# Binding a Lachnospiraceae ABC transporter ATP-binding protein

A phenylalanine near the start of the target chain stood out at this site, where it met side chains from two helices of the starting 90-residue minibinder. The target was an ABC transporter ATP-binding protein from Lachnospiraceae, possibly just one domain of it. All structures and outcomes were computed, and none was checked by experiment.

Target sequence: MGFVFQEFYLMDSLDVFENIMLPFYISKTVDNAKKERARMLMDQFGIRLLEKKMPTELSGGERQRVAICRALINDPEIIFADEPTGNLDSKSGKIVIDALKDINEHMGKTIIMVTHDPQMASYCSRLILLKDGVILEDLEKNRNQESFYQEILGKMKEL

Starting binder: DLSFKGIEIELNDDGSAVIVISGSSPSGWLSRILEAFLALAKVDPKFKKYAKLFVKALDLFREKVKNKKPSPAAKVLAFQQSFDEVEAKQ

Folding the sequences together gives this model.
């Protein structure tokens, strides 16, 4: 299982490559195939040229794409994304959401996204609306993103 | 085969699920993950195993950080490692 957080939680003492490879450093299972996988993921998410940079040298959007690569390095079945765009501007946030959609649609991974933003929720195929641990709604996207967004907004106003 | 993502089968296999937490949501990421998996377990039996794995991973995580004061990033990594260890034992 992989995790992506609003606060990124990168290790500031490690460069981009080391952050992505960190699960293998901890388990002491580093090999060349795993290094090539890390580079392949960095290419896929447009951060290959940042390999030797430290997290403090990155934008929020770049940090989040590093965190996405780290989440994918062990080839998980599920990615849990907790407010993945909460610290990003709308342009950088869209890039991150498109990356999560690609992971779901083209890599076949399950994405569980937690958000309070109805626009972010509208990118997904299903909404489970929670309040204090209670499921209030379970909605599916039947048409398009805009109609789903309006439906989500309507349900949130009933809170 | 079946491409309608957002129906029971596709939500489990191709990952088309989202949880929106409104109002007074839990303040910590551990509490949000727990709330999410408990909710998902109510609507899809596939996620019951992940709720169980989360509880076991939390116990292992507490032992790993006992008498330590890890940074926020180190906590996330320790929990992720604990989850992976528990999952591997299944």
């Amino acid at each position: 299982m992989g995790f992506v957080f609003q606060e990124f939680y990168l290790m500031d003492s490690l460069d981009v490559f080391e952050n992505i490879m960190l699960p293998f450093y901890i388990s002491k299972t580093v090999d060349n195939a795993k290094k090539e996988r890390a580079r392949m993921l960095m290419d896929q998410f447009g951060i290959r040229l940042l390999e030797k940079k430290m997290p403090t040298e990155l934008s929020g959007g770049e940090r989040q794409r590093v965190a996405i690569c780290r989440a994918l390095i062990n080839d998980p079945e599920i990615i849990f994304a907790d407010e993945p765009t909460g610290n990003l501007d709308s342009k950088s946030g869209k890039i991150v959401i498109d990356a999560l959609k690609d992971i779901n649609e083209h890599m076949g991974k399950t994405i569980i996204m937690v958000t309070h933003d109805p626009q972010m929720a509208s990118y997904c195929s299903r909404l489970i609306l929670l309040k204090d641990g209670v499921i209030l709604e379970d909605l599916e996207k039947n048409r398009n993103q805009e109609s789903f967004y309006q439906e989500i907004l309507g349900k949130m106003k009933e809170l | 085969d079946l491409s309608f993502k957002g129906i029971e089968i596709e939500l489990n296999d191709d990952g088309s699920a989202v949880i929106v937490i409104s109002g007074s949501s839990p303040s910590g990421w551990l509490s949000r993950i727990l709330e999410a998996f408990l909710a998902l377990a109510k609507v899809d039996p596939k996620f019951k195993k992940y709720a169980k794995l989360f509880v076991k991973a939390l116990d292992l995580f507490r032992e790993k950080v006992k008498n330590k004061k890890p940074s926020p990033a180190a906590k996330v990594l320790a929990f992720q490692q604990s989850f992976d260890e528990v999952e591997a034992k299944q």

The binder's first strand paired with target strands, while its helices covered a largely nonpolar surface. Each round made substitutions in the current lead and was compared with it.

## Round 1: positions 33 and 47

The binder changed I to P at position 33 and F to I at position 47. I33 had touched target F3, F5 and F80, and F47 target I78 and I112. Predicted affinity was lower. P33 lost F5, and I47 only grazed I112. Reduced nonpolar coverage, or proline disturbing the first helix, may have been responsible.

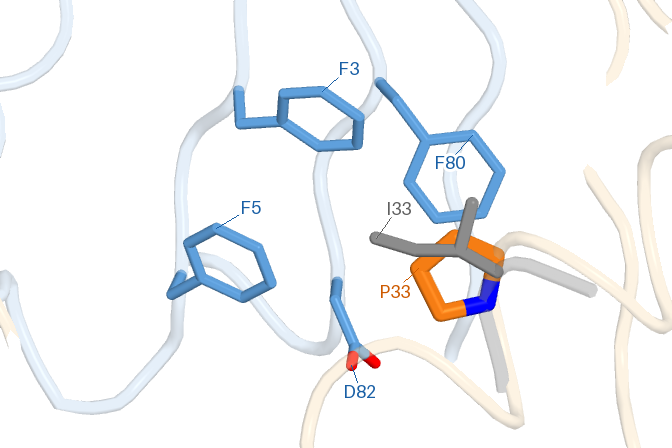
I to P at position 33 near target F3, F5, F80 and D82, with the old side chain gray, the new one orange and target residues blue. In every panel, a dashed line is a polar contact in that particular model; a bond that most other predictions lack is treated as absent in the text.

## Round 2: positions 19, 21 and 84

The substitutions were I to V at position 19, I to M at position 21 and D to E at position 84. Both isoleucines had backbone bonds to target T115; D84 had brushed target M1 and N74. Predicted affinity hardly moved. V19 and M21 paired with target I128 instead, and E84 hydrogen-bonded to N74, apparently exchanging one arrangement for a comparable one.

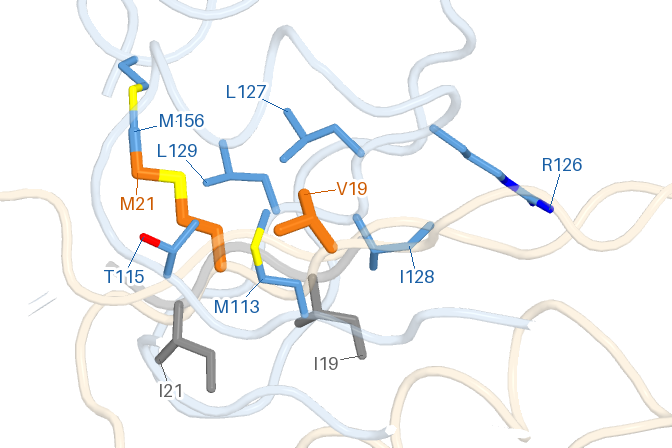
I to V at position 19 and I to M at position 21, near target M113, T115, I128 and M156.

## Round 3: positions 20 and 22

This round combined V to G at position 20 with S to I at position 22. V20 had rested against target T115, L127 and L129, while S22 had offered a backbone bond to target L130. The predicted effect was positive, and both were carried forward. G20 kept a backbone bond to I128, and I22 added contact with target M156. Moving nonpolar bulk along the strand may have improved the fit.

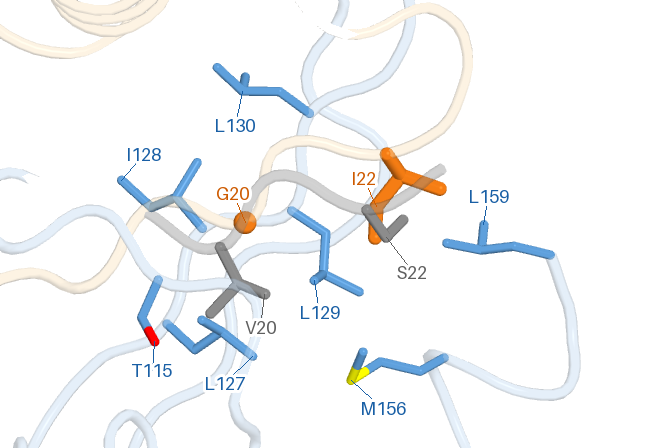
V to G at position 20 and S to I at position 22, near target L127, I128, L130 and M156.

## Round 4: positions 21 and 50

Next came I to W at position 21 and Y to M at position 50. I21 had touched target V114; Y50 had contacted target I78 and hydrogen-bonded to E77. The variant was less likely to bind, by the model. W21 still met V114, but M50 touched only target M1. Losing tyrosine's ring and hydroxyl was a plausible cost, though tryptophan's bulk could also have mattered.

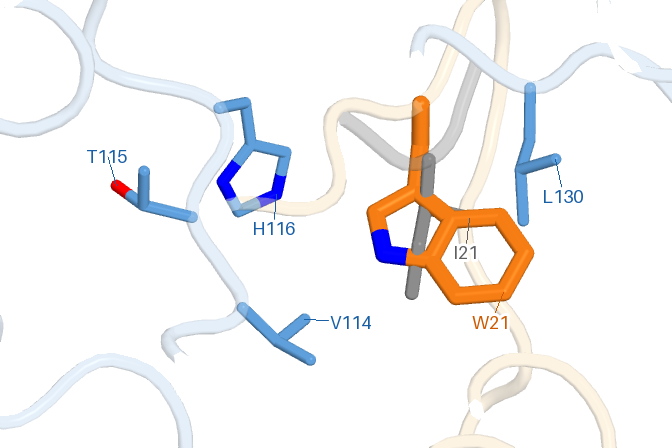
I to W at position 21, near target V114, T115, H116 and L130.

## Round 5: positions 16 and 80

The binder took S to L at position 16, which had skimmed target N104, and Q to L at position 80, which had touched target F3. The predicted effect was neutral. L16 remained peripheral and L80 kept F3, so the extra hydrophobicity seemed to find little use.

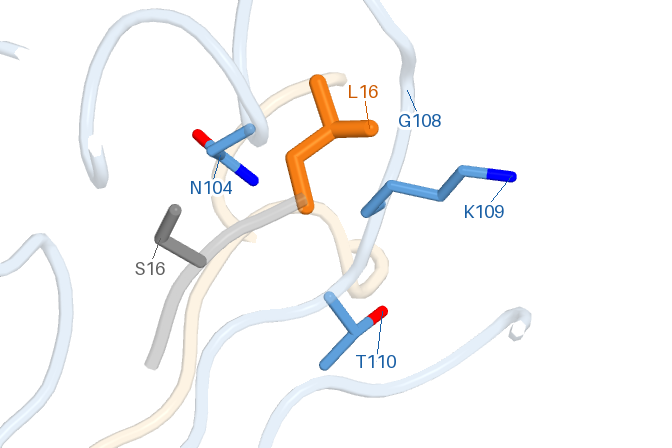
S to L at position 16 near target N104 and T110, with the old binder overlaid on the new pose.

## Round 6: position 72

The only substitution was P to M at position 72, which had leaned against target Y9. Predicted affinity was essentially unchanged. M72 kept that contact, although binder W29 lost its own with Y9. Proline therefore seemed dispensable here.

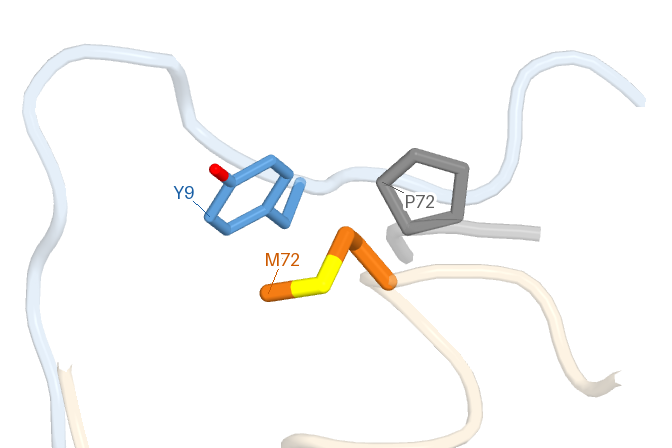
P to M at position 72, beside target Y9.

## Round 7: positions 24 and 72

Here S to K at position 24 accompanied P to F at position 72. S24 had grazed target D132, and P72 had met target Y9. Predicted affinity was much lower. Both partners remained, while binder W29 lost Y9 and binder Q81 lost target I26. The Y9 loss had been tolerated in round 6, and the contacts did not explain so large a drop.

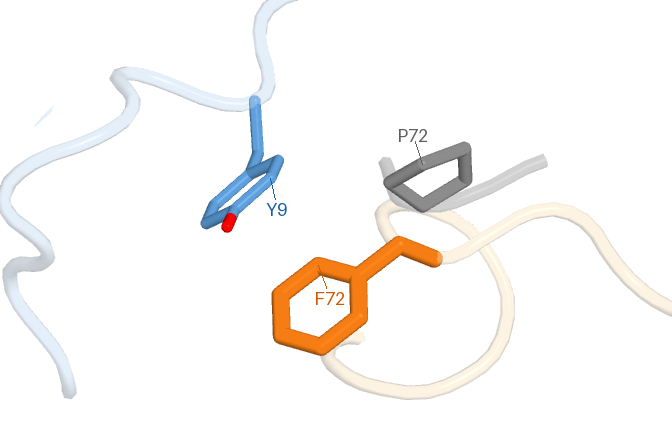
P to F at position 72, beside target Y9.

## Round 8: positions 2 and 18

The substitutions were L to K at position 2, which had no lasting target contact, and V to M at position 18, which had touched target C124 and paired with R126. The model judged this design more likely to bind, and it became the current lead. K2 stayed off the interface. M18 kept C124, reached target L100, K101, N104 and I111, and hydrogen-bonded to S125. Methionine's longer, flexible side chain probably helped, though it was not tested alone.

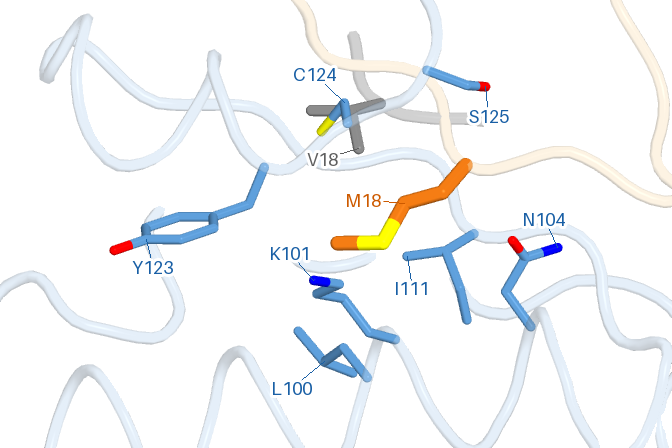
V to M at position 18 near target L100, K101, N104, I111 and C124, with the old binder overlaid on the new pose.

## Round 9: positions 9, 19 and 80

This variant carried I to D at position 9, I to V at position 19 and Q to D at position 80. I9 had lacked a stable target partner, I19 had paired with target I111 and M113, and Q80 had touched target F3. The predicted effect was negative. Those contacts persisted, though binder I21 lost target I112. Since leucine had been tolerated at position 80, a charge beside F3 was one possible cause.

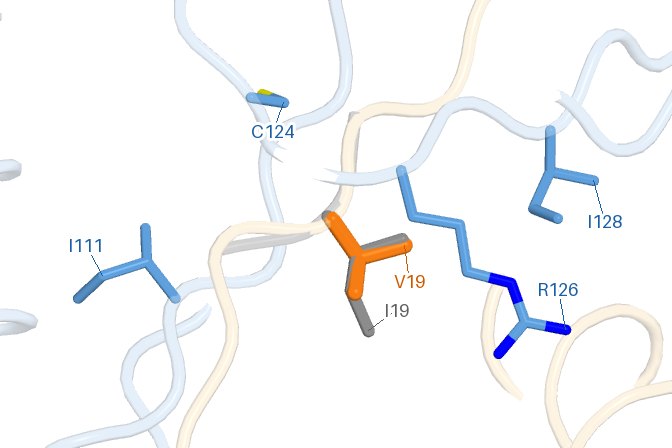
I to V at position 19, near target I111, C124, R126 and I128.

## Round 10: position 83

A single substitution, F to Y at position 83, altered a ring lying against target M1. Predicted affinity was higher, and the tyrosine was kept. Y83 preserved the M1 contact, and binder F37 gained target I78. No new hydrogen bond appeared, so a subtle adjustment of packing may have been the reason.

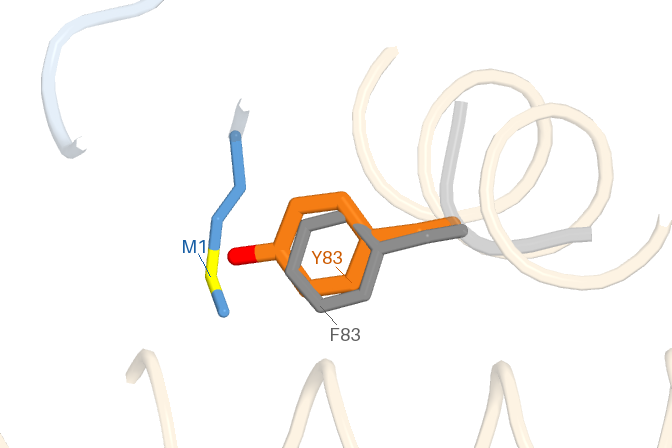
F to Y at position 83, beside target M1.

## Round 11: positions 14 and 20

The binder changed D to N at position 14, which had brushed target G108, and G to A at position 20, which had paired with target R126 and I128. The model saw no real difference. N14 stayed marginal, while A20 kept the pairing and touched target A121 and C124. There seemed to be room for a methyl group, but no advantage to it.

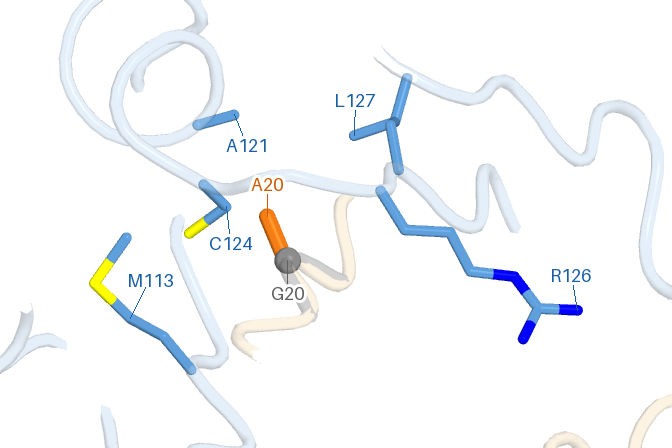
G to A at position 20, near target A121, C124 and R126.

## Round 12: positions 22 and 39

The pair was I to M at position 22 and A to V at position 39. I22 had nestled among target T115, A121, L127, L129 and M156; A39 had touched target L130 and I135. Predicted affinity held level. M22 traded L129 for target H116 and P118, and V39 kept alanine's partners, suggesting some tolerance for nonpolar alternatives.

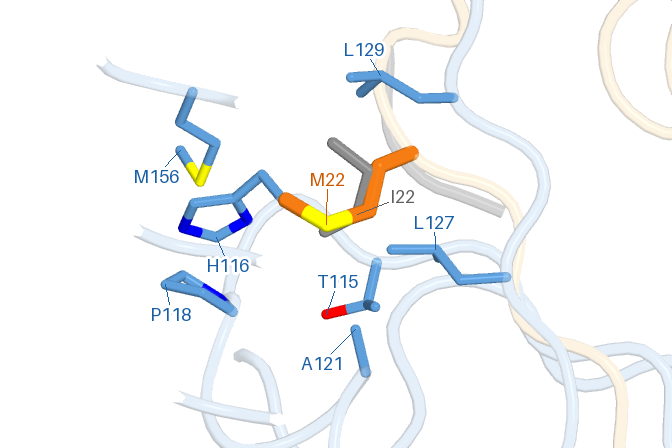
I to M at position 22, near target H116, P118, L127, L129 and M156.

## Round 13: positions 14 and 22

D to N at position 14, near target G108, was now joined by I to M at position 22, against target L127, L129 and M156. Again the predicted effect was negligible. M22 repeated its trade, and N14 hydrogen-bonded to the backbone of target N104 and E105. Such bonds may have done little more than replace bonds to water.

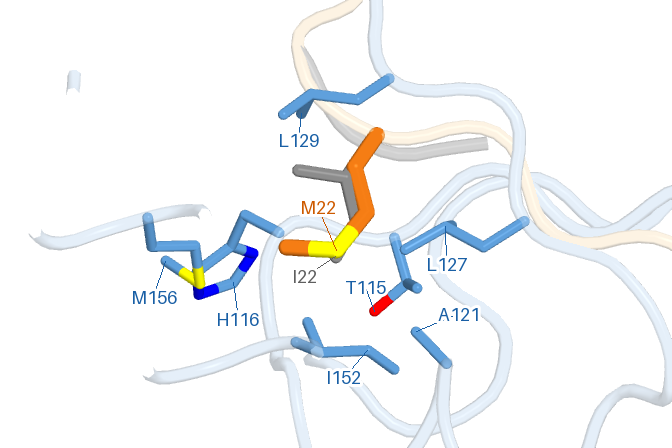
I to M at position 22, near target T115, H116, L127 and M156.

## Round 14: positions 77, 79 and 83

The third helix received L to Q at position 77, F to Y at position 79 and Y to R at position 83. L77 had contacted target L22 and I26, F79 target F3, and Y83 target M1. The variant was far less likely to bind, by the model, which could not place it reliably. Added polarity on this nonpolar face was a likely cause, but no substitution could be singled out.

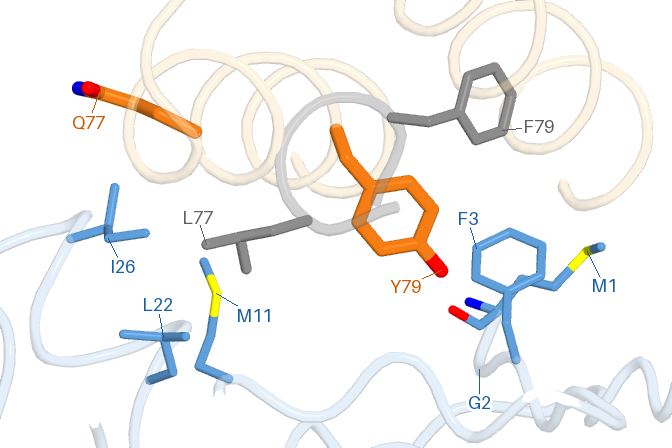
F to Y at position 79 and L to Q at position 77 near target F3, L22 and I26, overlaid on the earlier design's pose.

## Round 15: positions 16 and 21

The substitutions were S to D at position 16 and I to L at position 21. S16 had hydrogen-bonded to target N104 and touched G108 and K109; I21 had met target I112, V114 and L130. Predicted affinity came out lower. D16 retained only G108, and L21 lost I112 while keeping its backbone pairing. Either change could have loosened the strand's fit.

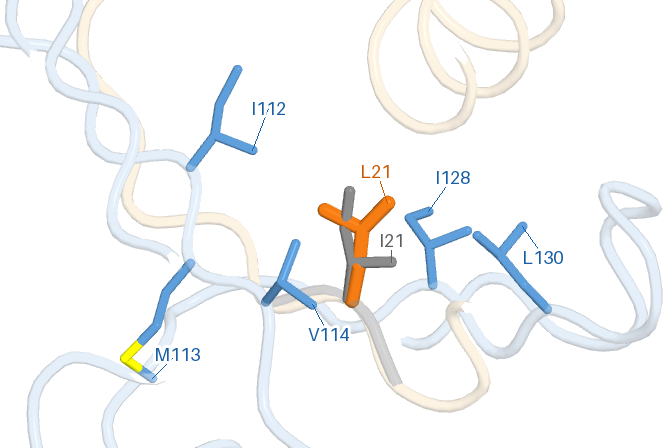
I to L at position 21, near target I112, V114 and L130.

## Round 16: positions 14, 39 and 54

This round combined D to N at position 14, A to V at position 39 and F to V at position 54. D14 had grazed target G108, A39 had touched target L130 and I135, and F54 had no consistent target partner. The predicted effect was positive, and all were carried forward. V39 added target I128, V54 brushed target M1, and N14 made no lasting contact. N14 and V39 had appeared in neutral rounds, so V54 or the combination may have improved the packing.

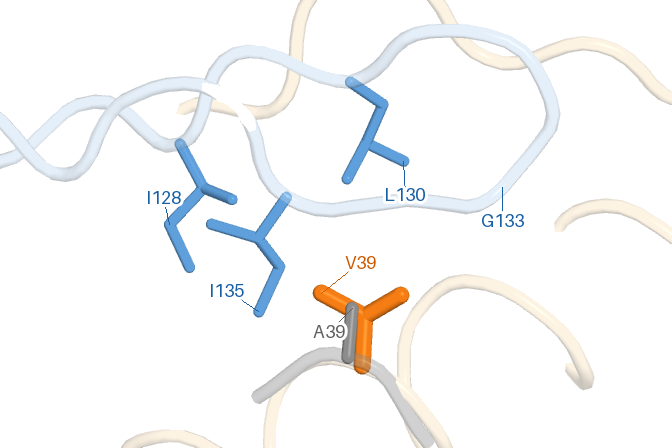
A to V at position 39, near target I128, L130 and I135.

## Round 17: position 40

The substitution was L to Y at position 40, which had sat against target I112. Predicted affinity was far lower, and no trustworthy binding arrangement emerged. Tyrosine was probably too large or too polar for this spot.

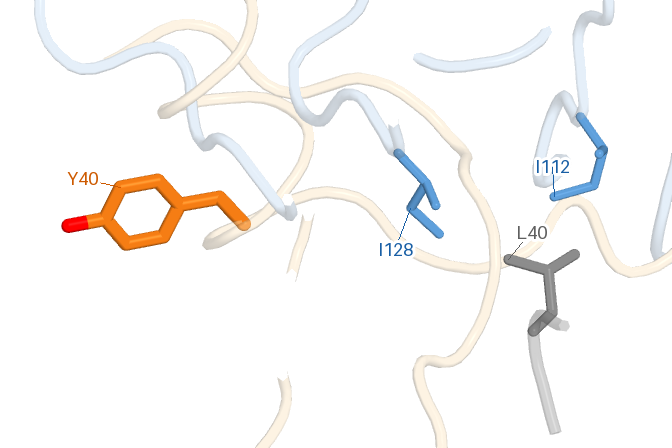
L to Y at position 40 near target I112 and I128, overlaid on the earlier design's pose.

## The resulting design

The best design came from round 16, with a confidently modelled interface and much higher predicted affinity than the start.

Final binder: DKSFKGIEIELNDNGSAMIGIIGSSPSGWLSRILEAFLVLAKVDPKFKKYAKLVVKALDLFREKVKNKKPSPAAKVLAFQQSYDEVEAKQ

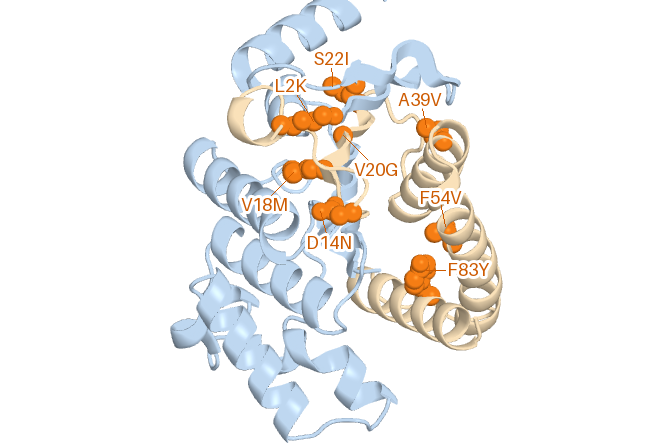
The final complex, with the target pale blue, the binder pale orange and side chains differing from the start as orange spheres.

## What the target wants

The predictions favored a binder strand, positions 17 to 22, hydrogen-bonded to target I111, M113 and T115 on one side and S125, R126, I128 and L130 on the other. Its preferred side chains were methionine at 18, glycine or alanine at 20, isoleucine at 21, and isoleucine or methionine at 22.

On the binder's helices, the predictions favored nonpolar coverage: I33 and F79 against target F3, V39 against target I128, L130 and I135, L40 and F47 against target I112, and L77 against target L22 and I26. Tyrosine suited position 83, beside target M1. Binder R32 kept a salt bridge to target D82, though it was never varied, and binder Y50 hydrogen-bonded to target E77.

The clearest thing to avoid was tyrosine at position 40. Evidence from combined substitutions also argued against polar replacements across the third helix's contact face, proline at 33, aspartate at 16 or 80, and lysine at 24 together with phenylalanine at 72.